The target was glutaredoxin 2 from Ectothiorhodospiraceae.

Target sequence: MPDSGGTGCQQVPRLTLYFREGCGLCEQMHAELSVLESRYTFALERIDIDEDPRLVARFNAKVPVLAVDGEILCCHYLDTSALIDELTRHD

Starting minibinder sequence: GMLEEARRMFEEAKSMPPLKALDTIAYVASMMAELVENGMYLEEVKSLAEETIELLEELKKRAPEKKKAVVEKRIRAQRIPLEPIMEKADRLMQ

Predicted complex (target, then binder):
């Protein structure tokens, strides 16, 4: 039986990493997020912008882009202190 | 200004490996889009966009076999922003 704490309706922050293949900065940010997964609880979704023309139009020169709960936090380089603030701040 | 910077980065991209060139071209396209949005240097931006499309085809030919699929995927995606740039430049020059 699936857990009653299903999809995102509770407190787990949802991170979205907009990336593209062959992008070194994208790989670096993903690696940094993977390290943080051992210390903080969050859901991570990765979206390849080259699969959606609307995302390319929005993020072409900006990847990697990290959003937390739908709001952009940083581009190109991980703002680690800002992310930790978001992950440790909650209602 | 921004036109000269876009032209310089484009010229640098010509000598880069394909994936790095594609990263640089994304910046060039962003600068071209901003110039067109502001109605600036429309003829020069259209010319640069056409040259950029030619460079994309050259990068396809230069791609190492092991990276060819990724390079081609990136090229297809990068062509998409260039079409609206040229169309808007044409409209504003009209």
């Amino acid at each position: 039986m699936p857990d009653s704490g299903g999809t995102g309706c509770q407190q787990v922050p949802r991170l979205t990493l907009y990336f593209r293949e062959g992008c070194g900065l994208c790989e670096q940010m993903h690696a940094e997020l993977s390290v943080l997964e051992s210390r903080y609880t969050f859901a991570l979704e990765r979206i390849d912008i080259d699969e959606d023309p609307r995302l390319v139009a929005r993020f072409n020169a900006k990847v990697p882009v990290l959003a937390v709960d739908g709001e952009i936090l940083c581009c190109h380089y991980l703002d680690t202190s800002a992310l930790i603030d978001e992950l440790t701040r909650h209602d | 200004g921004m036109l000269e910077e876009a032209r310089r980065m484009f010229e640098e991209a010509k000598s880069m490996p394909p994936l790095k060139a594609l990263d640089t071209i994304a910046y060039v396209a962003s600068m071209m889009a901003e110039l067109v949005e502001n109605g600036m240097y429309l003829e020069e931006v259209k010319s640069l966009a056409e040259e950029t499309i030619e460079l994309l085809e050259e990068l396809k030919k230069r791609a190492p076999e092991k990276k060819k699929a990724v390079v081609e995927k990136r090229i297809r995606a990068q062509r998409i922003p260039l079409e609206p740039i040229m169309e808007k430049a044409d409209r504003l020059m009209q």

All structures and effects on binding described here are computed predictions, presumably sensible estimates but not measurements.

## Trial 1: Val70Arg

Val70Arg, in helix 4 of the binder, was strongly disfavored by the calculation. Valine had rested against the target's Glu21, and with arginine the binder could not be placed with confidence. A positive charge beside a glutamate looks attractive, but the long side chain may not have fitted where the compact valine sat. The starting design remained the template, the design on which the next replacement was made.

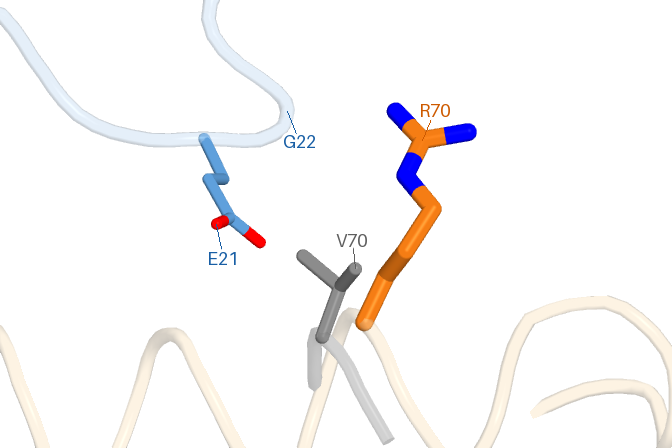
Val70Arg overlaid on the earlier pose, with the old side chain in gray, the new one in orange and the target's Glu21 and Gly22 in blue. Dashes in these pictures mark polar contacts in a single prediction; the discussion ignores those that don't recur across predictions.

## Trial 2: Arg74Lys

The calculation strongly disfavored Arg74Lys, one turn further along helix 4. Arginine had formed a salt bridge with the target's Asp50 and a hydrogen bond to its Glu21 backbone, while lying against its Arg20 despite their like charges. The lysine variant had no reliable pose. Since lysine keeps the charge, arginine's flat, hydrogen-bonding guanidinium group was probably what mattered.

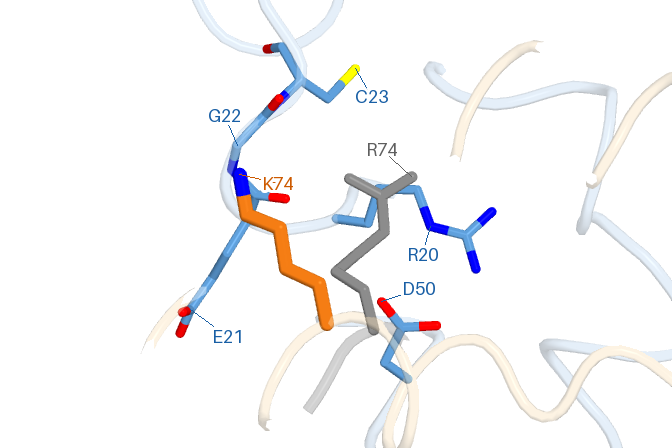
Arg74Lys overlaid on the earlier pose, with target residues Arg20, Glu21, Gly22, Cys23 and Asp50.

## Trial 3: Gln78Tyr

Gln78Tyr, also in helix 4, was heavily disfavored. The binder's glutamine had made a hydrogen bond to the target's Asn60, and no dependable complex emerged with tyrosine. A rigid ring probably could not put a polar group where the glutamine amide had been.

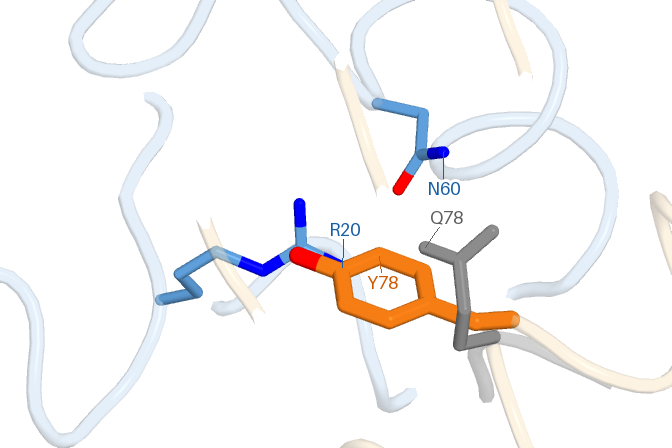
Gln78Tyr superimposed on the earlier pose, near the target's Arg20 and Asn60.

## Trial 4: Arg74Asp

Reversing the binder's charge with Arg74Asp was disfavored by a wide margin. Aspartate might have relieved the repulsion from the target's Arg20, but it is much shorter than arginine and brings a negative charge toward the target's Asp50, the former salt-bridge partner. The pose was too uncertain to show which difference mattered.

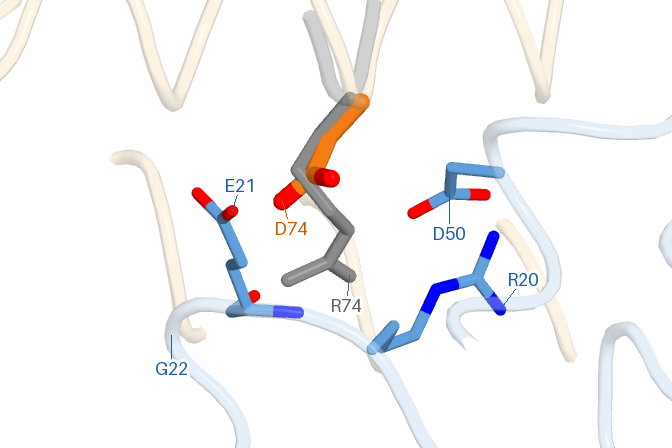
Arg74Asp overlaid on the earlier pose, with target residues Arg20, Glu21, Gly22 and Asp50.

## Trial 5: Lys73Ile

Lys73Ile, in binder helix 4, was strongly disfavored. Lysine had formed salt bridges with the target's Glu21, Asp48 and Glu51, and also lay against Glu51. The variant found no convincing placement, plausibly because a short, branched hydrocarbon left this acidic cluster without a countercharge.

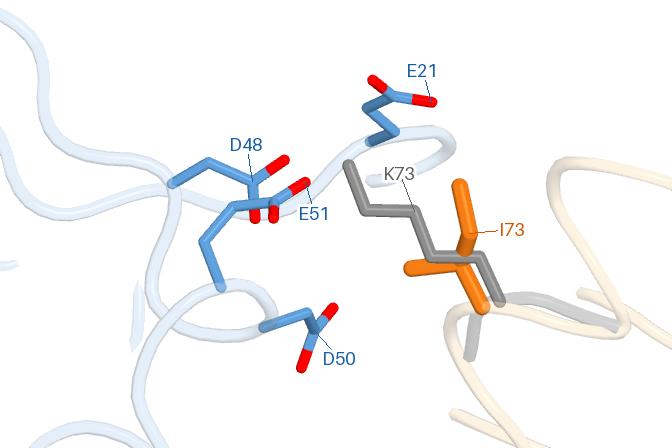
Lys73Ile superimposed on the earlier pose, with the target's Glu21, Asp48, Asp50 and Glu51.

## Trial 6: Glu58Ser

The calculation was indifferent to Glu58Ser, in binder helix 3. Neither side chain kept up any contact with the target, consistent with the lack of effect. The starting design was still the template.

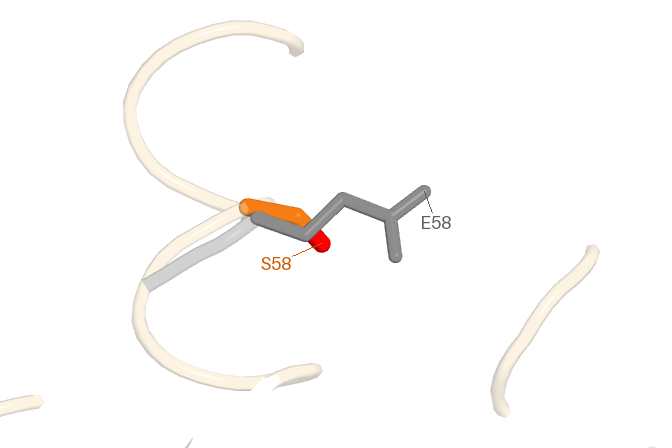
Glu58Ser, with no target residue near enough to be drawn.

## Trial 7: Ser30Asp

Ser30Asp, in binder helix 2, was favored by the calculation, and the variant became the template. Serine had only grazed the target's Ala61. Aspartate sat against that residue and hydrogen-bonded to its backbone and to the target's Asn60, while the binder's Ala26 also gained contact with Ala61. The longer side chain, a good hydrogen-bond acceptor, apparently reached donors that serine could not.

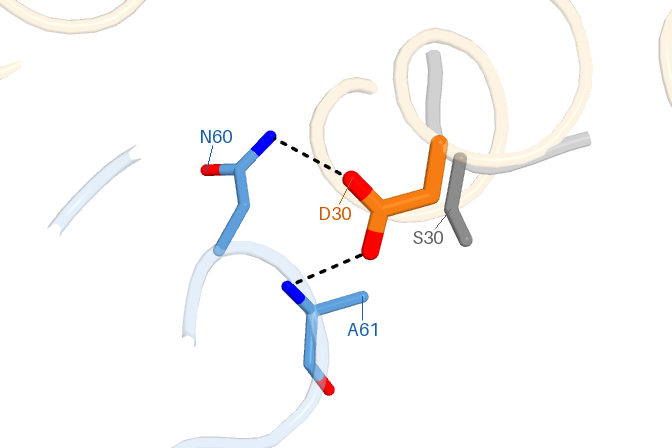
Ser30Asp beside the target's Asn60 and Ala61.

## Trial 8: Ala77Tyr

Against the new template, Ala77Tyr in binder helix 4 was strongly disfavored. The alanine methyl group had been tucked against the target's Asp50, and the tyrosine variant had no trustworthy pose. The helix probably runs too close to the target here to admit a large ring.

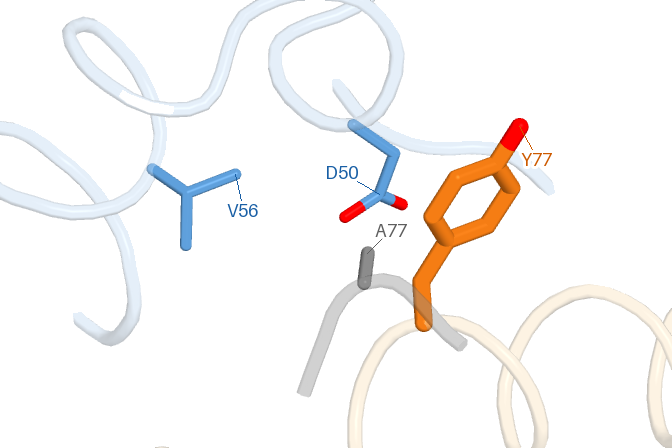
Ala77Tyr with the target's Asp50 and Val56.

## Trial 9: Arg74Tyr

Arg74Tyr was heavily disfavored by the calculation, and the binder's placement became uncertain. An aromatic ring could in principle stack on the target's Arg20. However, tyrosine lacks the charge to pair with the target's Asp50 and was unlikely to reproduce arginine's hydrogen bond to its Glu21 backbone.

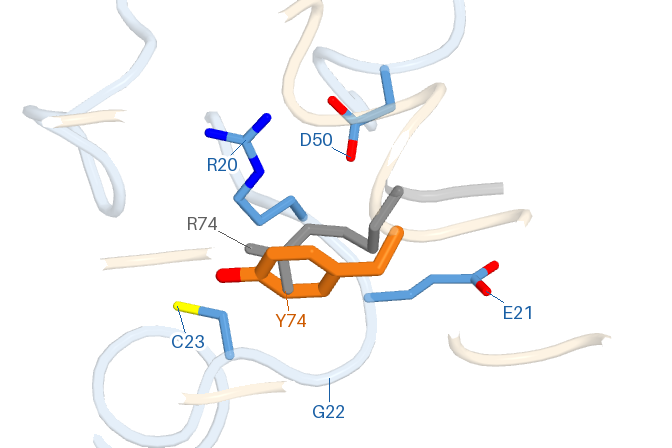
Arg74Tyr overlaid on the earlier pose, with target residues Arg20 through Cys23 and Asp50.

## Trial 10: Lys68Arg

Lys68Arg, in binder helix 4, was neither favored nor disfavored and was not kept. Neither residue engaged the target consistently. Elsewhere, the hydrogen bond between the binder's Tyr27 and the target's His76 disappeared without evident cost, suggesting that it contributed little.

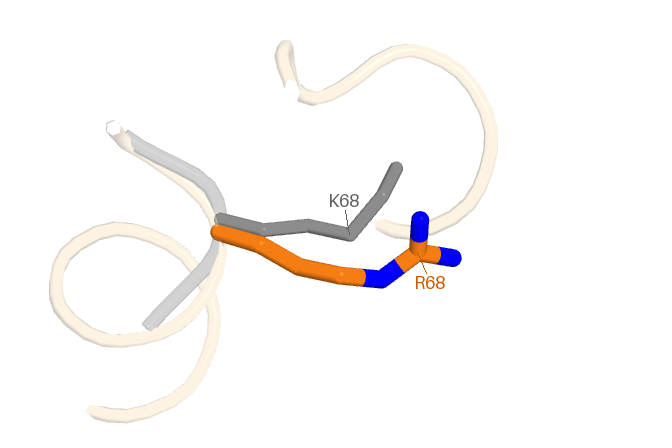
Lys68Arg, with no target residue within drawing range.

## Trial 11: Pro84Ala

The calculation favored Pro84Ala, in binder helix 4, and it joined Ser30Asp in the template. The contacts did not explain the gain: neither residue had a lasting contact with the target, and the binder's Tyr27 again lost its hydrogen bond to the target's His76. Alanine restores a backbone NH that proline lacks, so it may have steadied the helix bearing much of the interface.

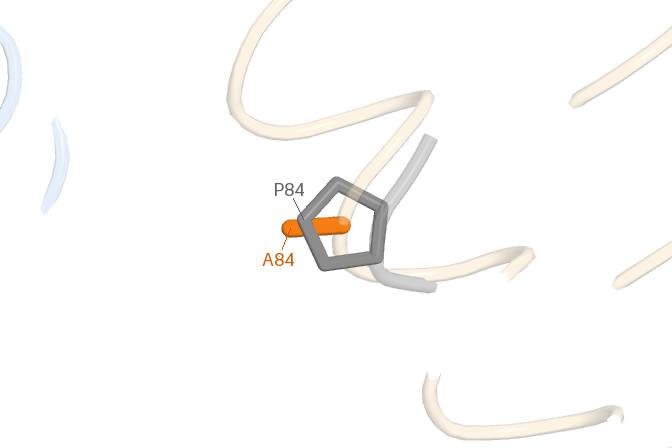
Pro84Ala, with no target residue close enough to appear.

## Trial 12: Asp30Gln

Asp30Gln, in binder helix 2, was disfavored, so aspartate stayed. Glutamine leaned on the target's Ala61 but gave up the hydrogen bonds to that residue's backbone and to the target's Asn60. The binder's Ala26 also lost contact with Ala61. Taken with the serine result, this suggests that the site suits the particular reach and charge of aspartate, and that polarity alone is not enough.

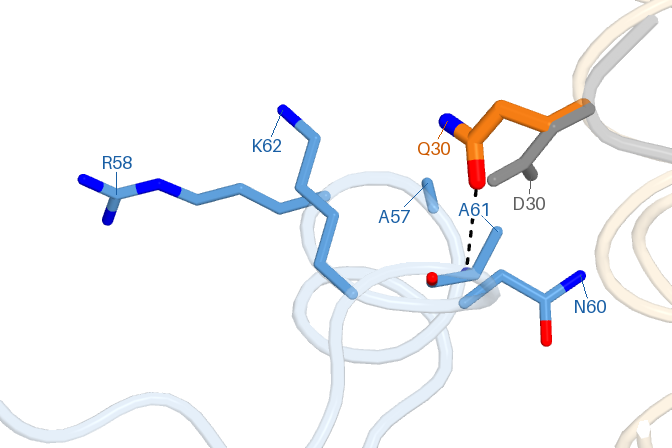
Asp30Gln with target residues Ala57, Arg58, Asn60, Ala61 and Lys62.

## Trial 13: Met86Leu

Met86Leu made no appreciable difference to the calculation and was not carried forward. It exchanged similar hydrophobic side chains in binder helix 4, neither of which was in regular contact with the target.

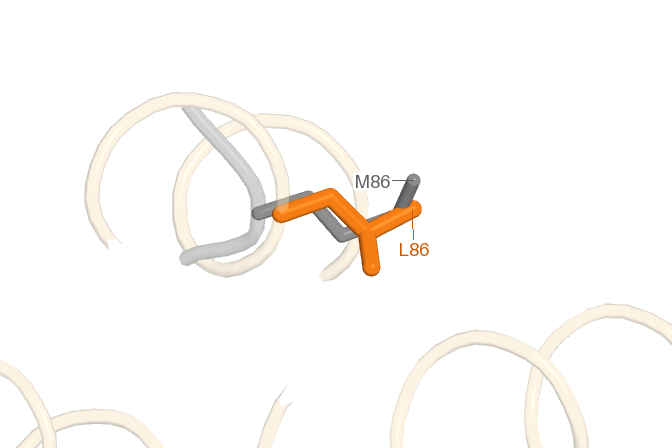
Met86Leu, with no target residue near enough to be shown.

## Trial 14: Arg74Leu

Arg74Leu was strongly disfavored. In this template, the binder's arginine still lay against the target's Arg20 and hydrogen-bonded to the backbone of its Glu21 and Gly22, although the Asp50 salt bridge was no longer present. Leucine, whose side chain cannot donate hydrogen bonds, gave no reliable pose. Arginine's hold on the target loop's backbone may therefore matter more than the salt bridge.

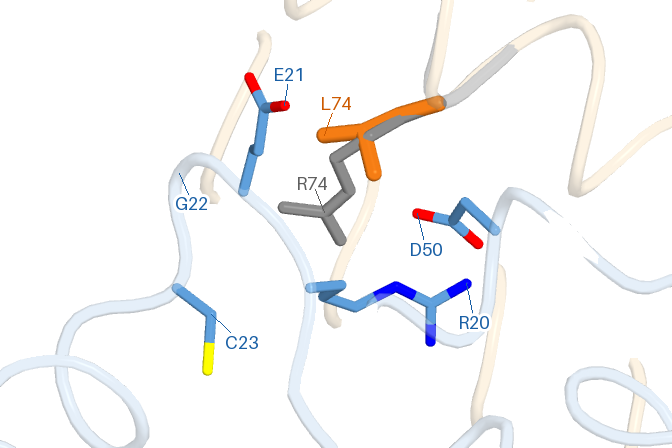
Arg74Leu superimposed on the earlier pose, with target residues Arg20 through Cys23 and Asp50.

## Trial 15: Tyr27Trp

Tyr27Trp, in binder helix 2, came out about level with the template, and tyrosine was retained. Tyrosine had rested on the target's Ala61, while the larger tryptophan also reached its His76. The position evidently had room for either ring, but the extra contact brought no predicted benefit.

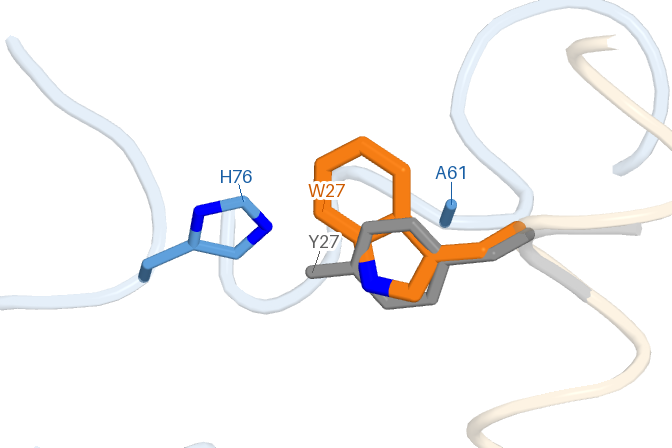
Tyr27Trp beside the target's Ala61 and His76.

## Trial 16: Gln78Asn

Shortening a binder side chain with Gln78Asn was disfavored by a large margin. Where glutamine had hydrogen-bonded to the target's Asn60, asparagine merely brushed the target's Arg20, Asp50 and Asn60. The binder's Asp30 lost its own hydrogen bond to Asn60 as well. With both tyrosine and a shorter amide disfavored, the position seems to need an amide at glutamine's reach.

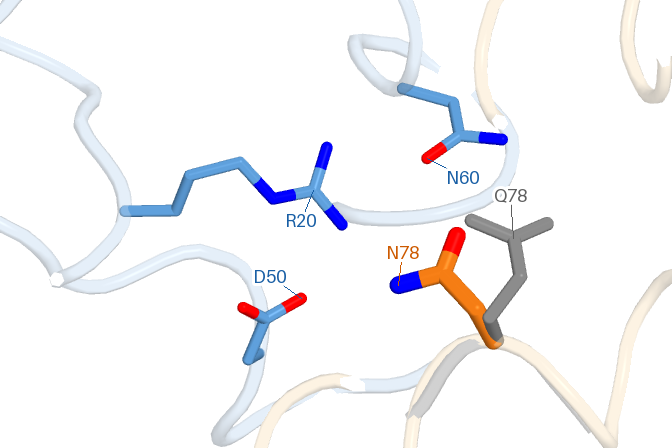
Gln78Asn with the target's Arg20, Asp50 and Asn60.

## Trial 17: Arg74Tyr

Tried on the template that now carried Pro84Ala, Arg74Tyr was again strongly disfavored. Removing the arginine that bonded to the backbone of the target's Glu21 and Gly22 left no credible pose. The change further along helix 4 had not made tyrosine an acceptable substitute.

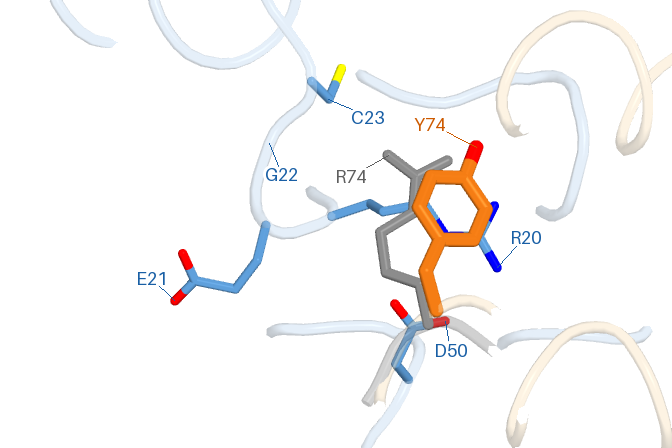
Arg74Tyr with target residues Arg20, Glu21, Gly22, Cys23 and Asp50.

## Trial 18: Pro81Tyr

Pro81Tyr, in binder helix 4, was favored by the calculation and was kept. Proline had touched only the target's Val56, whereas tyrosine spread across its Val56, Ala57 and Asn60. The backbone of the binder's Ala26 also gained a hydrogen bond to Asn60. The ring probably helped by covering more of the target helix, though removing a helical proline may also have contributed, and this trial could not separate the two effects.

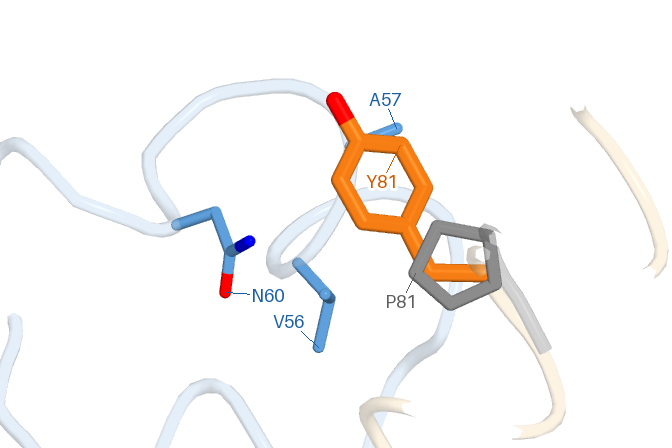
Pro81Tyr with the target's Val56, Ala57 and Asn60.

## The resulting design

The best design was Ser30Asp/Pro81Tyr/Pro84Ala, which the calculation strongly favored over the start.

Final sequence: GMLEEARRMFEEAKSMPPLKALDTIAYVADMMAELVENGMYLEEVKSLAEETIELLEELKKRAPEKKKAVVEKRIRAQRIYLEAIMEKADRLMQ

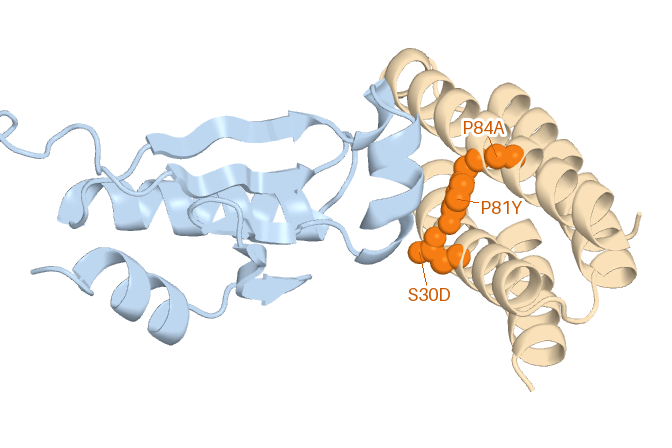
The whole final complex, with the target in pale blue, the binder in pale orange and the side chains of Ser30Asp/Pro81Tyr/Pro84Ala as orange spheres.

## What this target wants from a binder

The predictions favored an interface carried by binder helices 2 and 4. Lys73 supplied a positive charge to the target's Glu21, Asp48 and Glu51, and Arg74 held the backbone of its Glu21 and Gly22. Lysine, aspartate, tyrosine and leucine were all strongly disfavored at position 74, so the nearby like charge of the target's Arg20 is a poor reason to replace that arginine.

Around the target's Asn60, the predictions favored polar side chains of the proper length, aspartate at binder position 30 and glutamine at 78, supported by Ala26 and by a tyrosine at 81 lying along the target helix. Alanine was preferred to proline at binder position 84, even without a direct contact.

Large side chains appear best avoided at binder positions 70 and 77, where valine and alanine fitted, although only one alternative was tried at each. The binder's Ile80 rested on the target's Pro53 and was never varied. Binder position 27 accepted tyrosine or tryptophan, and the replacements at 58, 68 and 86 left predicted binding essentially unchanged.